A minibinder for a Bacteroidota phosphoribosyltransferase domain

The binder covers a surface formed by the target's first helix, the loop after it, and two later helical stretches, one partly aromatic and one rich in positive charge. The target is a phosphoribosyltransferase domain-containing protein from Bacteroidota, and the binder is a helical protein of 76 residues.

Target sequence: MNILSKFEYLLNLFYPKICMSCSQALNSQEETICIKCLLRLPKTGFHFHEDNPISRVFWGRIDIAAATSFLFFSKQGRVQSLMHNLKYRGQKEVGIYLGKLFGNDLKESPLFQNIDLIIPIPLHPKKLATRGFNQSMMIAKGLSESMELPINEYLQRSIHTSTQTKKSRYDRWKNVKDIFEISESDSLKNKNILLVDDVLTTGATLEAGAGKLLEVEGTKVYIATLAYANI

Starting binder: NIILIIKIKISMIFIKILIIIYKLLLKKYKKKKKDKGDDDDDIDDIIEMLAFNISYDKKQLKVLKKMEKEIEKMNQ

Here is the predicted structure of the unmutated complex.
Amino acid sequence: MNILSKFEYLLNLFYPKICMSCSQALNSQEETICIKCLLRLPKTGFHFHEDNPISRVFWGRIDIAAATSFLFFSKQGRVQSLMHNLKYRGQKEVGIYLGKLFGNDLKESPLFQNIDLIIPIPLHPKKLATRGFNQSMMIAKGLSESMELPINEYLQRSIHTSTQTKKSRYDRWKNVKDIFEISESDSLKNKNILLVDDVLTTGATLEAGAGKLLEVEGTKVYIATLAYANI
Amino acid sequence: NIILIIKIKISMIFIKILIIIYKLLLKKYKKKKKDKGDDDDDIDDIIEMLAFNISYDKKQLKVLKKMEKEIEKMNQ
Repeated sequence: MNILSKFEYLLNLFYPKICMSCSQALNSQEETICIKCLLRLPKTGFHFHEDNPISRVFWGRIDIAAATSFLFFSKQGRVQSLMHNLKYRGQKEVGIYLGKLFGNDLKESPLFQNIDLIIPIPLHPKKLATRGFNQSMMIAKGLSESMELPINEYLQRSIHTSTQTKKSRYDRWKNVKDIFEISESDSLKNKNILLVDDVLTTGATLEAGAGKLLEVEGTKVYIATLAYANI
Repeated sequence: NIILIIKIKISMIFIKILIIIYKLLLKKYKKKKKDKGDDDDDIDDIIEMLAFNISYDKKQLKVLKKMEKEIEKMNQ
């Protein structure tokens, strides 16, 4: 599967560049997304409001400082194409480009002014093997560039392989907060952390990651995702 | 211009072969999902990837067909 994807990627070097959203040919001044799609990005604007649909996902479950998502997600829409190109076509520049735009928006909000560092949610090892990279890391790179903040990789997946086959629903619930660990917790003390993921659906992964980071003394956790899937 | 047309035709052949392969794999994994039920996130992820790659490759064929037509017009 990786060989077919690499061969198809090499073939794309011989074609005109296309928009990662609408698939139309890009002109010489356009990169990644055409101007039409850029102007039509379905931005949520949630970063200006402390009480928003994203923050409500975590309300009563975990004490986060603020939460937002950059874009509304709809099936068969332009954002779905962007996310699929990032996930399945190795288009890392989609994540970095959108992350830069997202970070510029976050800089305009007083709710996100005091962030010290960016932590991407680590990708499950099985998906990392098939996709070849962490989508949240690409988004974090774009955010880091525009917000001028360092990226920290101290949030890592725990190794719970053979003993965590977890066919029991109770066993899975009991182990949810144990899917992550922190490699250098002392370096995170008193830090305001932007925790980043690609898509918000249920929030379970972000809740587990944020919960782990909040175990470190004095931390505040902010949540940012590239897309929000309203179910 | 003849060299460009040949490159386009070769690329179109490879992409058509990839679409056939992806469609066969898509059928296989859809049947596998039906047999195992709908609780396997890995199968769903593979199905979504295959469907997207088919759609992507079909769009690339359309772009290549347009390029071939434009080059053929220039040779008149």

All structures, and the effect of every mutation, come from computer prediction rather than measurement. Each trial mutates the template, meaning the best binder so far, and is compared with it.

1. Binder F52 lies against target H84, N85, Y88 and R89, and binder N53 hydrogen-bonds to that arginine. What does F52Y/N53T do to the interaction? It is predicted to loosen it, and the template stays. The variant has no reliable placement on the target. An added hydroxyl or a lost hydrogen bond could be responsible, but the two cannot be separated.

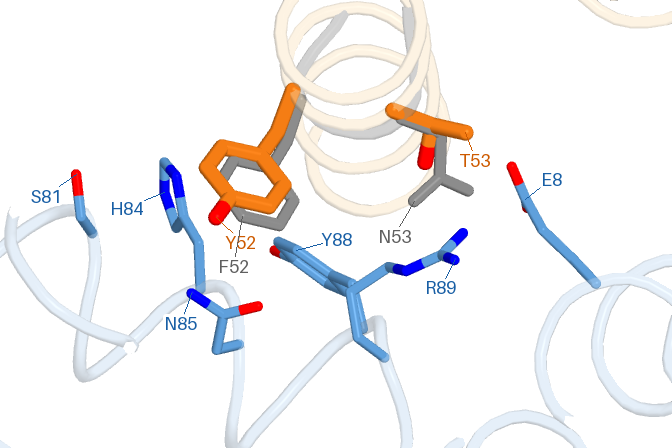
F52Y/N53T laid onto the earlier pose near target H84, N85, Y88 and R89, with old side chains gray, new ones orange and target residues blue. Each close-up shows one of several predicted models, with close polar atoms joined by dashes; a bond that most other predictions lack is treated as absent in the text.

2. Binder Y56 touches target I18 and R89. Is Y56W favourable or unfavourable for binding? Strongly favourable, by prediction, and it becomes the template. Tryptophan keeps both partners and also reaches target M20, S21, S23 and N85, while binder F52 trades target Y88 for S81. The larger ring probably fills space between loop and helix that tyrosine leaves open.

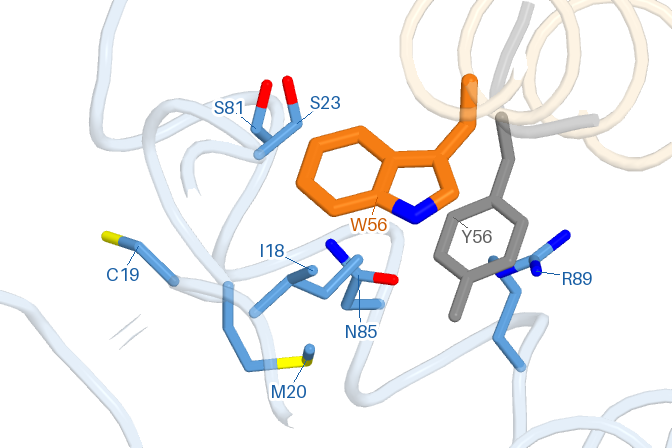
Y56W with target I18, M20, S23, N85 and R89.

3. Binder K33, in the first helix, has no lasting contact with the target. Is K33Q expected to enhance or reduce affinity? Neither, so it is not kept. Glutamine makes no lasting contact either, and the charge here presumably lies too far away to matter.

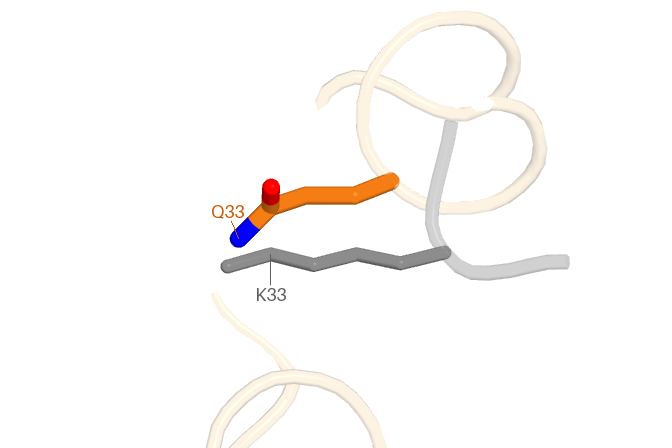
K33Q, with no target residue close enough to draw.

4. Binder S11 hydrogen-bonds to the backbone of target F14 and rests on target Y15. What does S11A do to affinity? Predicted affinity is about unchanged, and serine stays. Alanine lacks the hydroxyl and only grazes Y15, which suggests that the hydrogen bond contributes little.

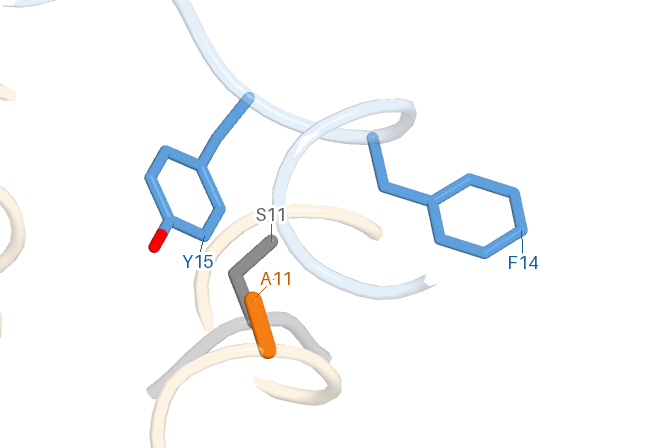
S11A beside target F14 and Y15.

5. Binder D45 packs against and hydrogen-bonds to target Y88 and forms a salt bridge with target R131, while binder M67 rests on target P16. Does D45E/M67Q make the binder bind better? Yes, predicted binding improves, and both mutations enter the template. E45 loses the hydrogen bond but pairs with both target K127 and R131. Q67 only brushes target P16 and A25, and binder D57 gains a hydrogen bond to target Y15. Glutamate's longer reach may help, though neither mutation is tested alone.

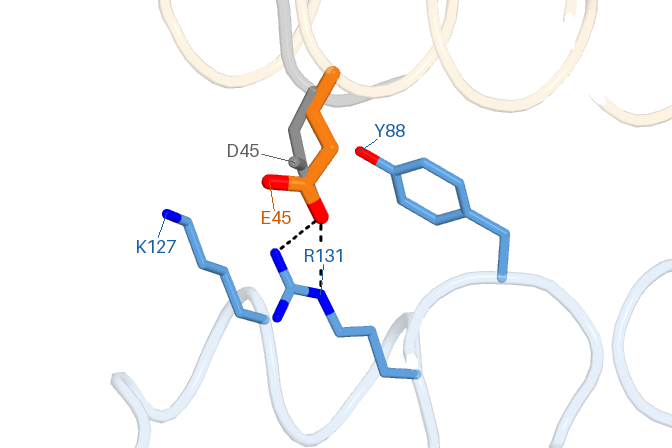
D45E with target Y88, K127 and R131.

6. Binder E45 bridges target K127 and R131, binder Q60 lies on target Y15 and I18, and binder Q67 brushes target P16 and A25. What does E45I/Q60F/Q67L do to the interaction? It is predicted to loosen it greatly, and is dropped. The binder shifts, with I45 skimming target Y88 and K127, F60 meeting target N12 and Y15, and L67 resting on P16. Lost salt bridges are a plausible cause, but the bulky phenylalanine or the leucine could contribute.

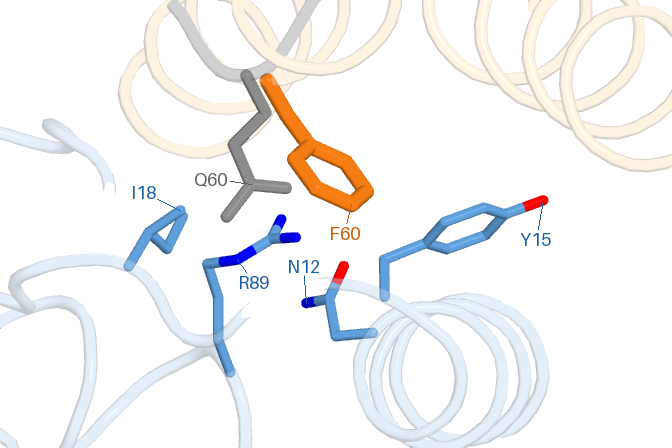
Q60F among target N12, Y15, I18 and R89.

7. Binder Q60 again starts against target Y15 and I18. Is Q60L favourable or unfavourable? It looks neutral in the prediction, and the template stands. Leucine touches both residues only lightly, and binder S11 and F14 lose their contacts with target F14. The glutamine's amide seems dispensable.

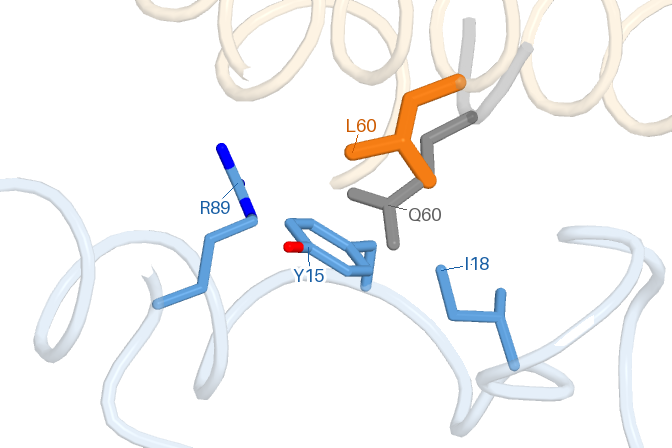
Q60L near target Y15, I18 and R89.

8. Binder Q67 has only glancing contact with target P16 and A25. Is Q67D expected to enhance or reduce affinity? It is expected to reduce it, so glutamine stays. Aspartate finds no stable partner, the binder shifts, and its S11 and F14 let go of target F14. A short, charged side chain may suit this nonpolar spot poorly, though such light contacts hardly explain the shift.

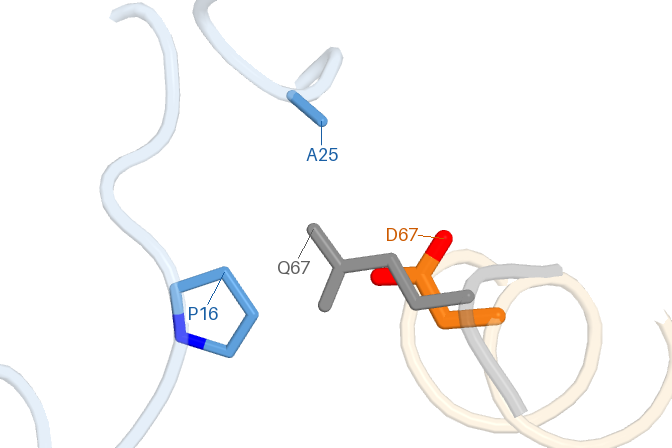
Q67D near target P16 and A25.

9. Binder S11 hydrogen-bonds to the backbone of target F14, and binder L18 sits against target F7 and L11. What does S11G/L18M do to affinity? It leaves predicted affinity much the same, and is not adopted. G11 scarcely reaches target F14, and M18 keeps only F7. The serine again looks optional, and methionine appears to be an adequate hydrophobic substitute.

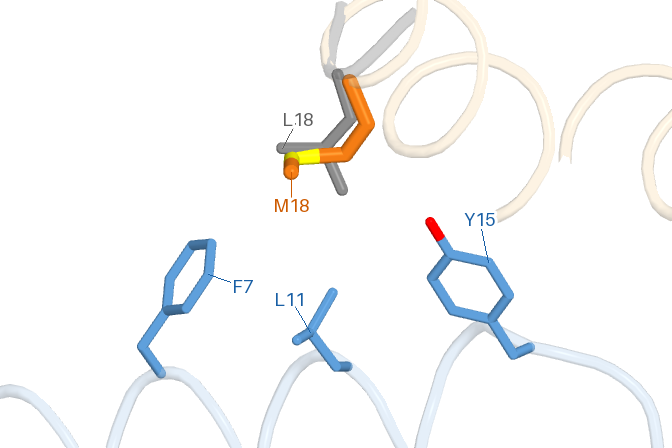
L18M with target F7, L11 and Y15.

10. Binder I10 touches target F14, binder F14 touches target L10, L11 and F14, and binder Q60 touches target Y15 and I18. Does I10W/F14M/Q60V improve binding? No, predicted binding stays about level, and the template is retained. W10 has no persistent contact, M14 settles on target F7, L10 and L11, and V60 meets target Y15 and P16. One set of hydrophobic contacts may simply replace another.

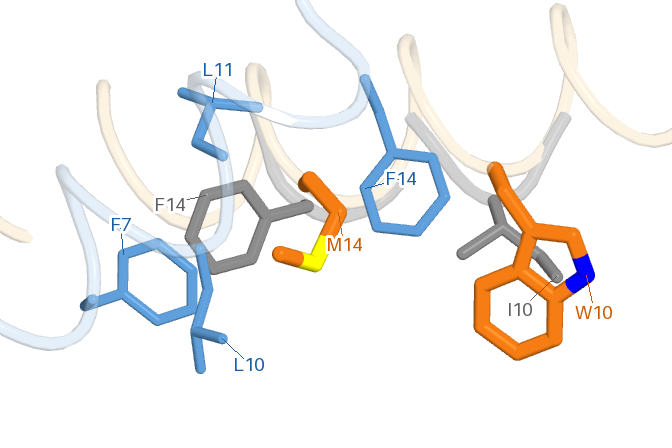
F14M and I10W facing target F7, L10, L11 and F14.

11. Binder N53 hydrogen-bonds to target R89, and binder Q60 rests on target Y15 and I18. What does N53I/Q60E do to the interaction? The modelled interaction loosens, and both are discarded. I53 contacts target E8 instead of R89. E60 hydrogen-bonds to Y15 and pairs with R89, but binder D57 loses its own salt bridge there, and both acids lie near E8. Crowded negative charge and the missing asparagine may outweigh the new bonds.

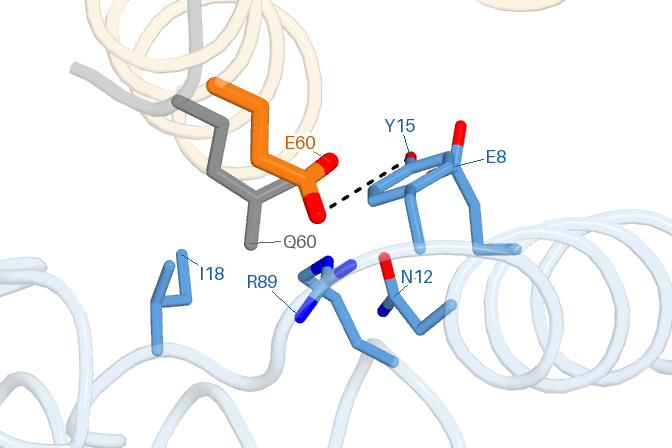
Q60E among target E8, Y15, I18 and R89.

12. Binder Y22 makes slight contact with target L11. Is Y22N favourable or unfavourable? Neither, according to the prediction, and tyrosine remains. Asparagine has no regular contact with the target, so the ring probably adds little in this template.

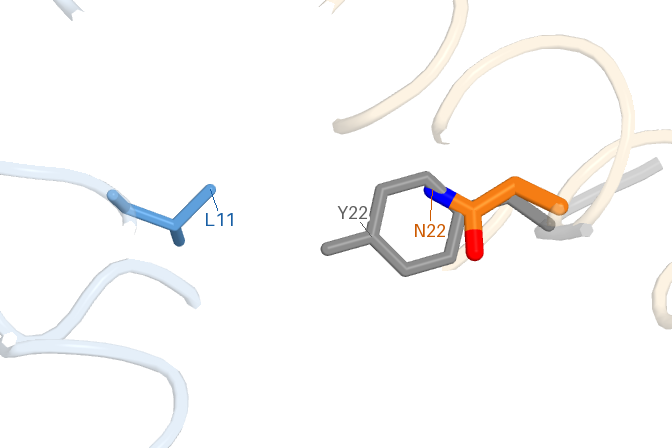
Y22N near target L11.

13. Binder I15 leans on target Y15, binder L18 on target F7 and L11, and binder Q60 on target Y15 and I18. Is I15A/L18M/Q60L expected to enhance or reduce affinity? It is expected to enhance it, and all three join the template. The backbone of A15 hydrogen-bonds to Y15, M18 retains F7 and L11, and L60 lies on target Y15 and P16. Binder D57 gives up its bond to Y15. The small alanine may let the tyrosine approach the helix. That fits the earlier neutral trials containing L18M or Q60L, but the gain could require the combination.

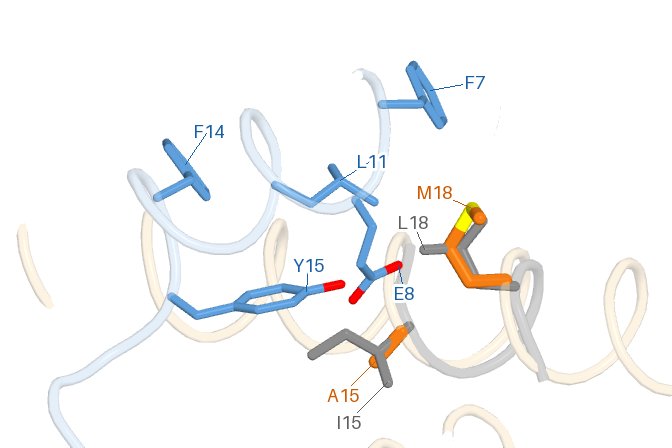
L18M and I15A with target F7, L11, F14 and Y15.

14. Binder I10 touches target F14, binder N53 hydrogen-bonds to target R89, and binder D57 forms a salt bridge with R89 while sitting near target E8. What does I10M/N53E/D57S do to affinity? It sharply lowers predicted affinity, and the template stays. No trustworthy binding arrangement emerges. Changing both polar partners of R89 may be the cause, but there are no new contacts to check this against.

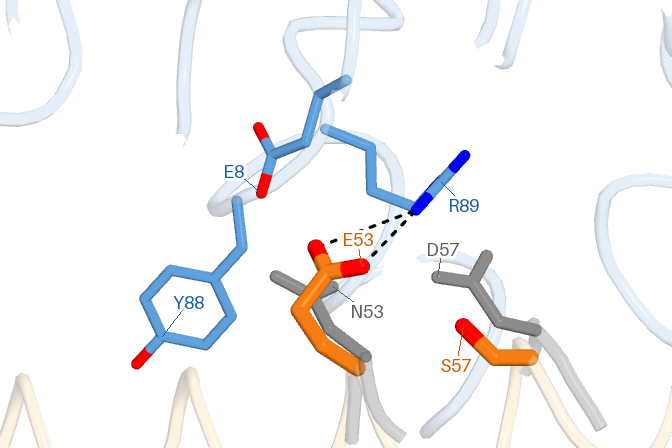
N53E and D57S near target E8, Y88 and R89.

15. Binder E45 pairs with target K127 and R131, and binder E48 hydrogen-bonds to target H84. Both lie against target Y88. Does E45D/E48D make binding better? No, computed binding is about the same, and the glutamates stay. D45 keeps the K127 salt bridge, and D48 hydrogen-bonds to H84 and Y88. Charge seems to matter more than length here, which cautions against crediting D45E alone in trial 5.

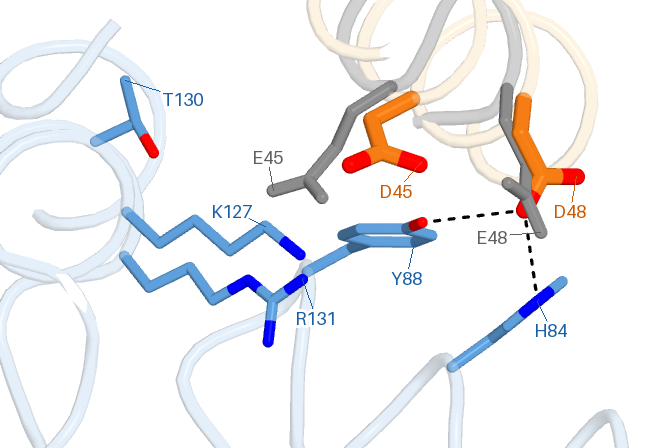
E45D and E48D with target H84, Y88, K127 and R131.

16. Binder D57 sits between an attractive charge, target R89, and a repulsive one, target E8. What does D57H do to the interaction? Nothing notable; the predicted interaction holds, and aspartate stays. Histidine gives up the salt bridge and hydrogen-bonds to E8. Relief of the repulsion may offset the lost attraction.

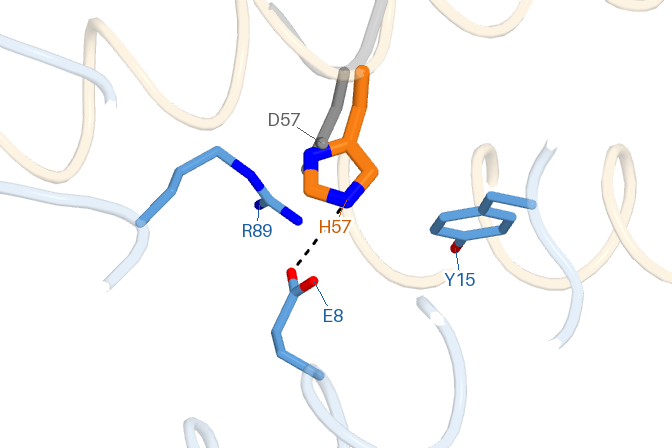
D57H with target E8, Y15 and R89.

17. Binder D57 pairs with target R89 close to target E8, and binder Q67 grazes target P16 and A25. Is D57E/Q67K favourable or unfavourable? It is predicted to be unfavourable, and is set aside. E57 keeps the same attraction and repulsion, while K67 has no lasting contact. Binder K7 and I10 lose target F14, and binder W56 loses target C19. Together with Q67D, this hints that charge at position 67 is unwelcome, though the longer acid could also be responsible.

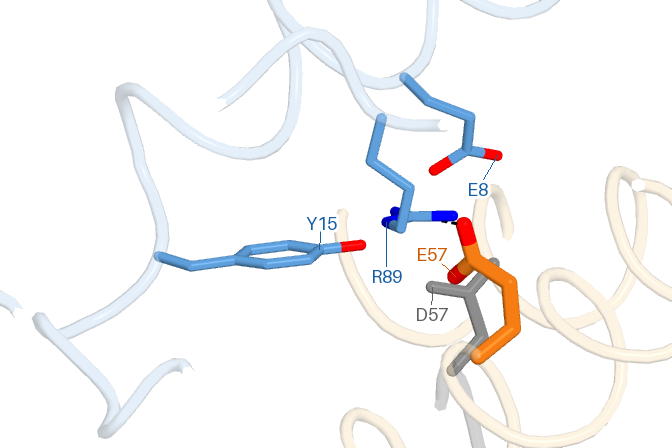
D57E with target E8, Y15 and R89.

18. Binder K7 rests on target F14, and binder F52 nestles against target S81, H84, N85 and R89. Is K7D/F52M expected to enhance or reduce affinity? It is expected to reduce it greatly, so the template stands. D7 loses contact, M52 touches only target Q80 and H84, and binder E48 lets go of H84. Methionine probably cannot replace the flat ring, although the charge reversal may share the cost.

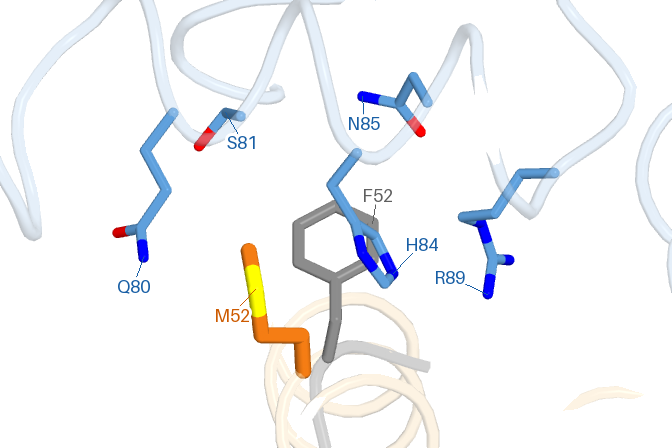
F52M with target Q80, S81, H84, N85 and R89.

The best design overall comes from trial 13 and carries I15A/L18M/D45E/Y56W/Q60L/M67Q. It has a confidently modelled interface and is predicted to bind far better than the starting binder.

Final binder: NIILIIKIKISMIFAKIMIIIYKLLLKKYKKKKKDKGDDDDDIDEIIEMLAFNISWDKKLLKVLKKQEKEIEKMNQ

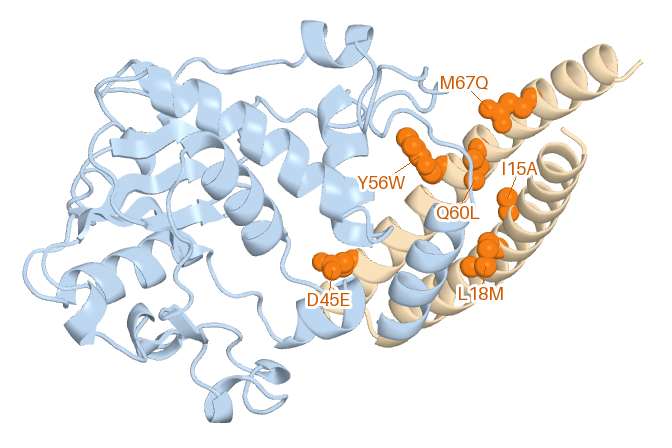
The final complex, with the target pale blue, the binder pale orange and side chains that differ from the start as orange spheres.

Above all, the predictions favour tryptophan at binder position 56, between the target's I18 to S23 loop and its N85 and R89. They also favour keeping binder F52 against the target helix and binder N53 bonded to R89. Every trial replacing either fares worse, though always with other mutations present. Acids of either length suit binder positions 45 and 48, facing target K127 and R131, and target H84 and Y88, respectively.

On the binder's first helix, hydrophobic side chains at positions 14 and 18 cover the patch around target F7 and L11. Alanine at binder position 15, with methionine at 18 and leucine at 60, is the preferred combination around target Y15. Binder positions 11, 22 and 33 tolerate the substitutions tried, and 57 accepts histidine.

The predictions argue against aspartate at binder position 67. Less certainly, they discourage lysine there, another acid near target E8, and exchanging the acid at binder position 45 for a hydrophobic residue.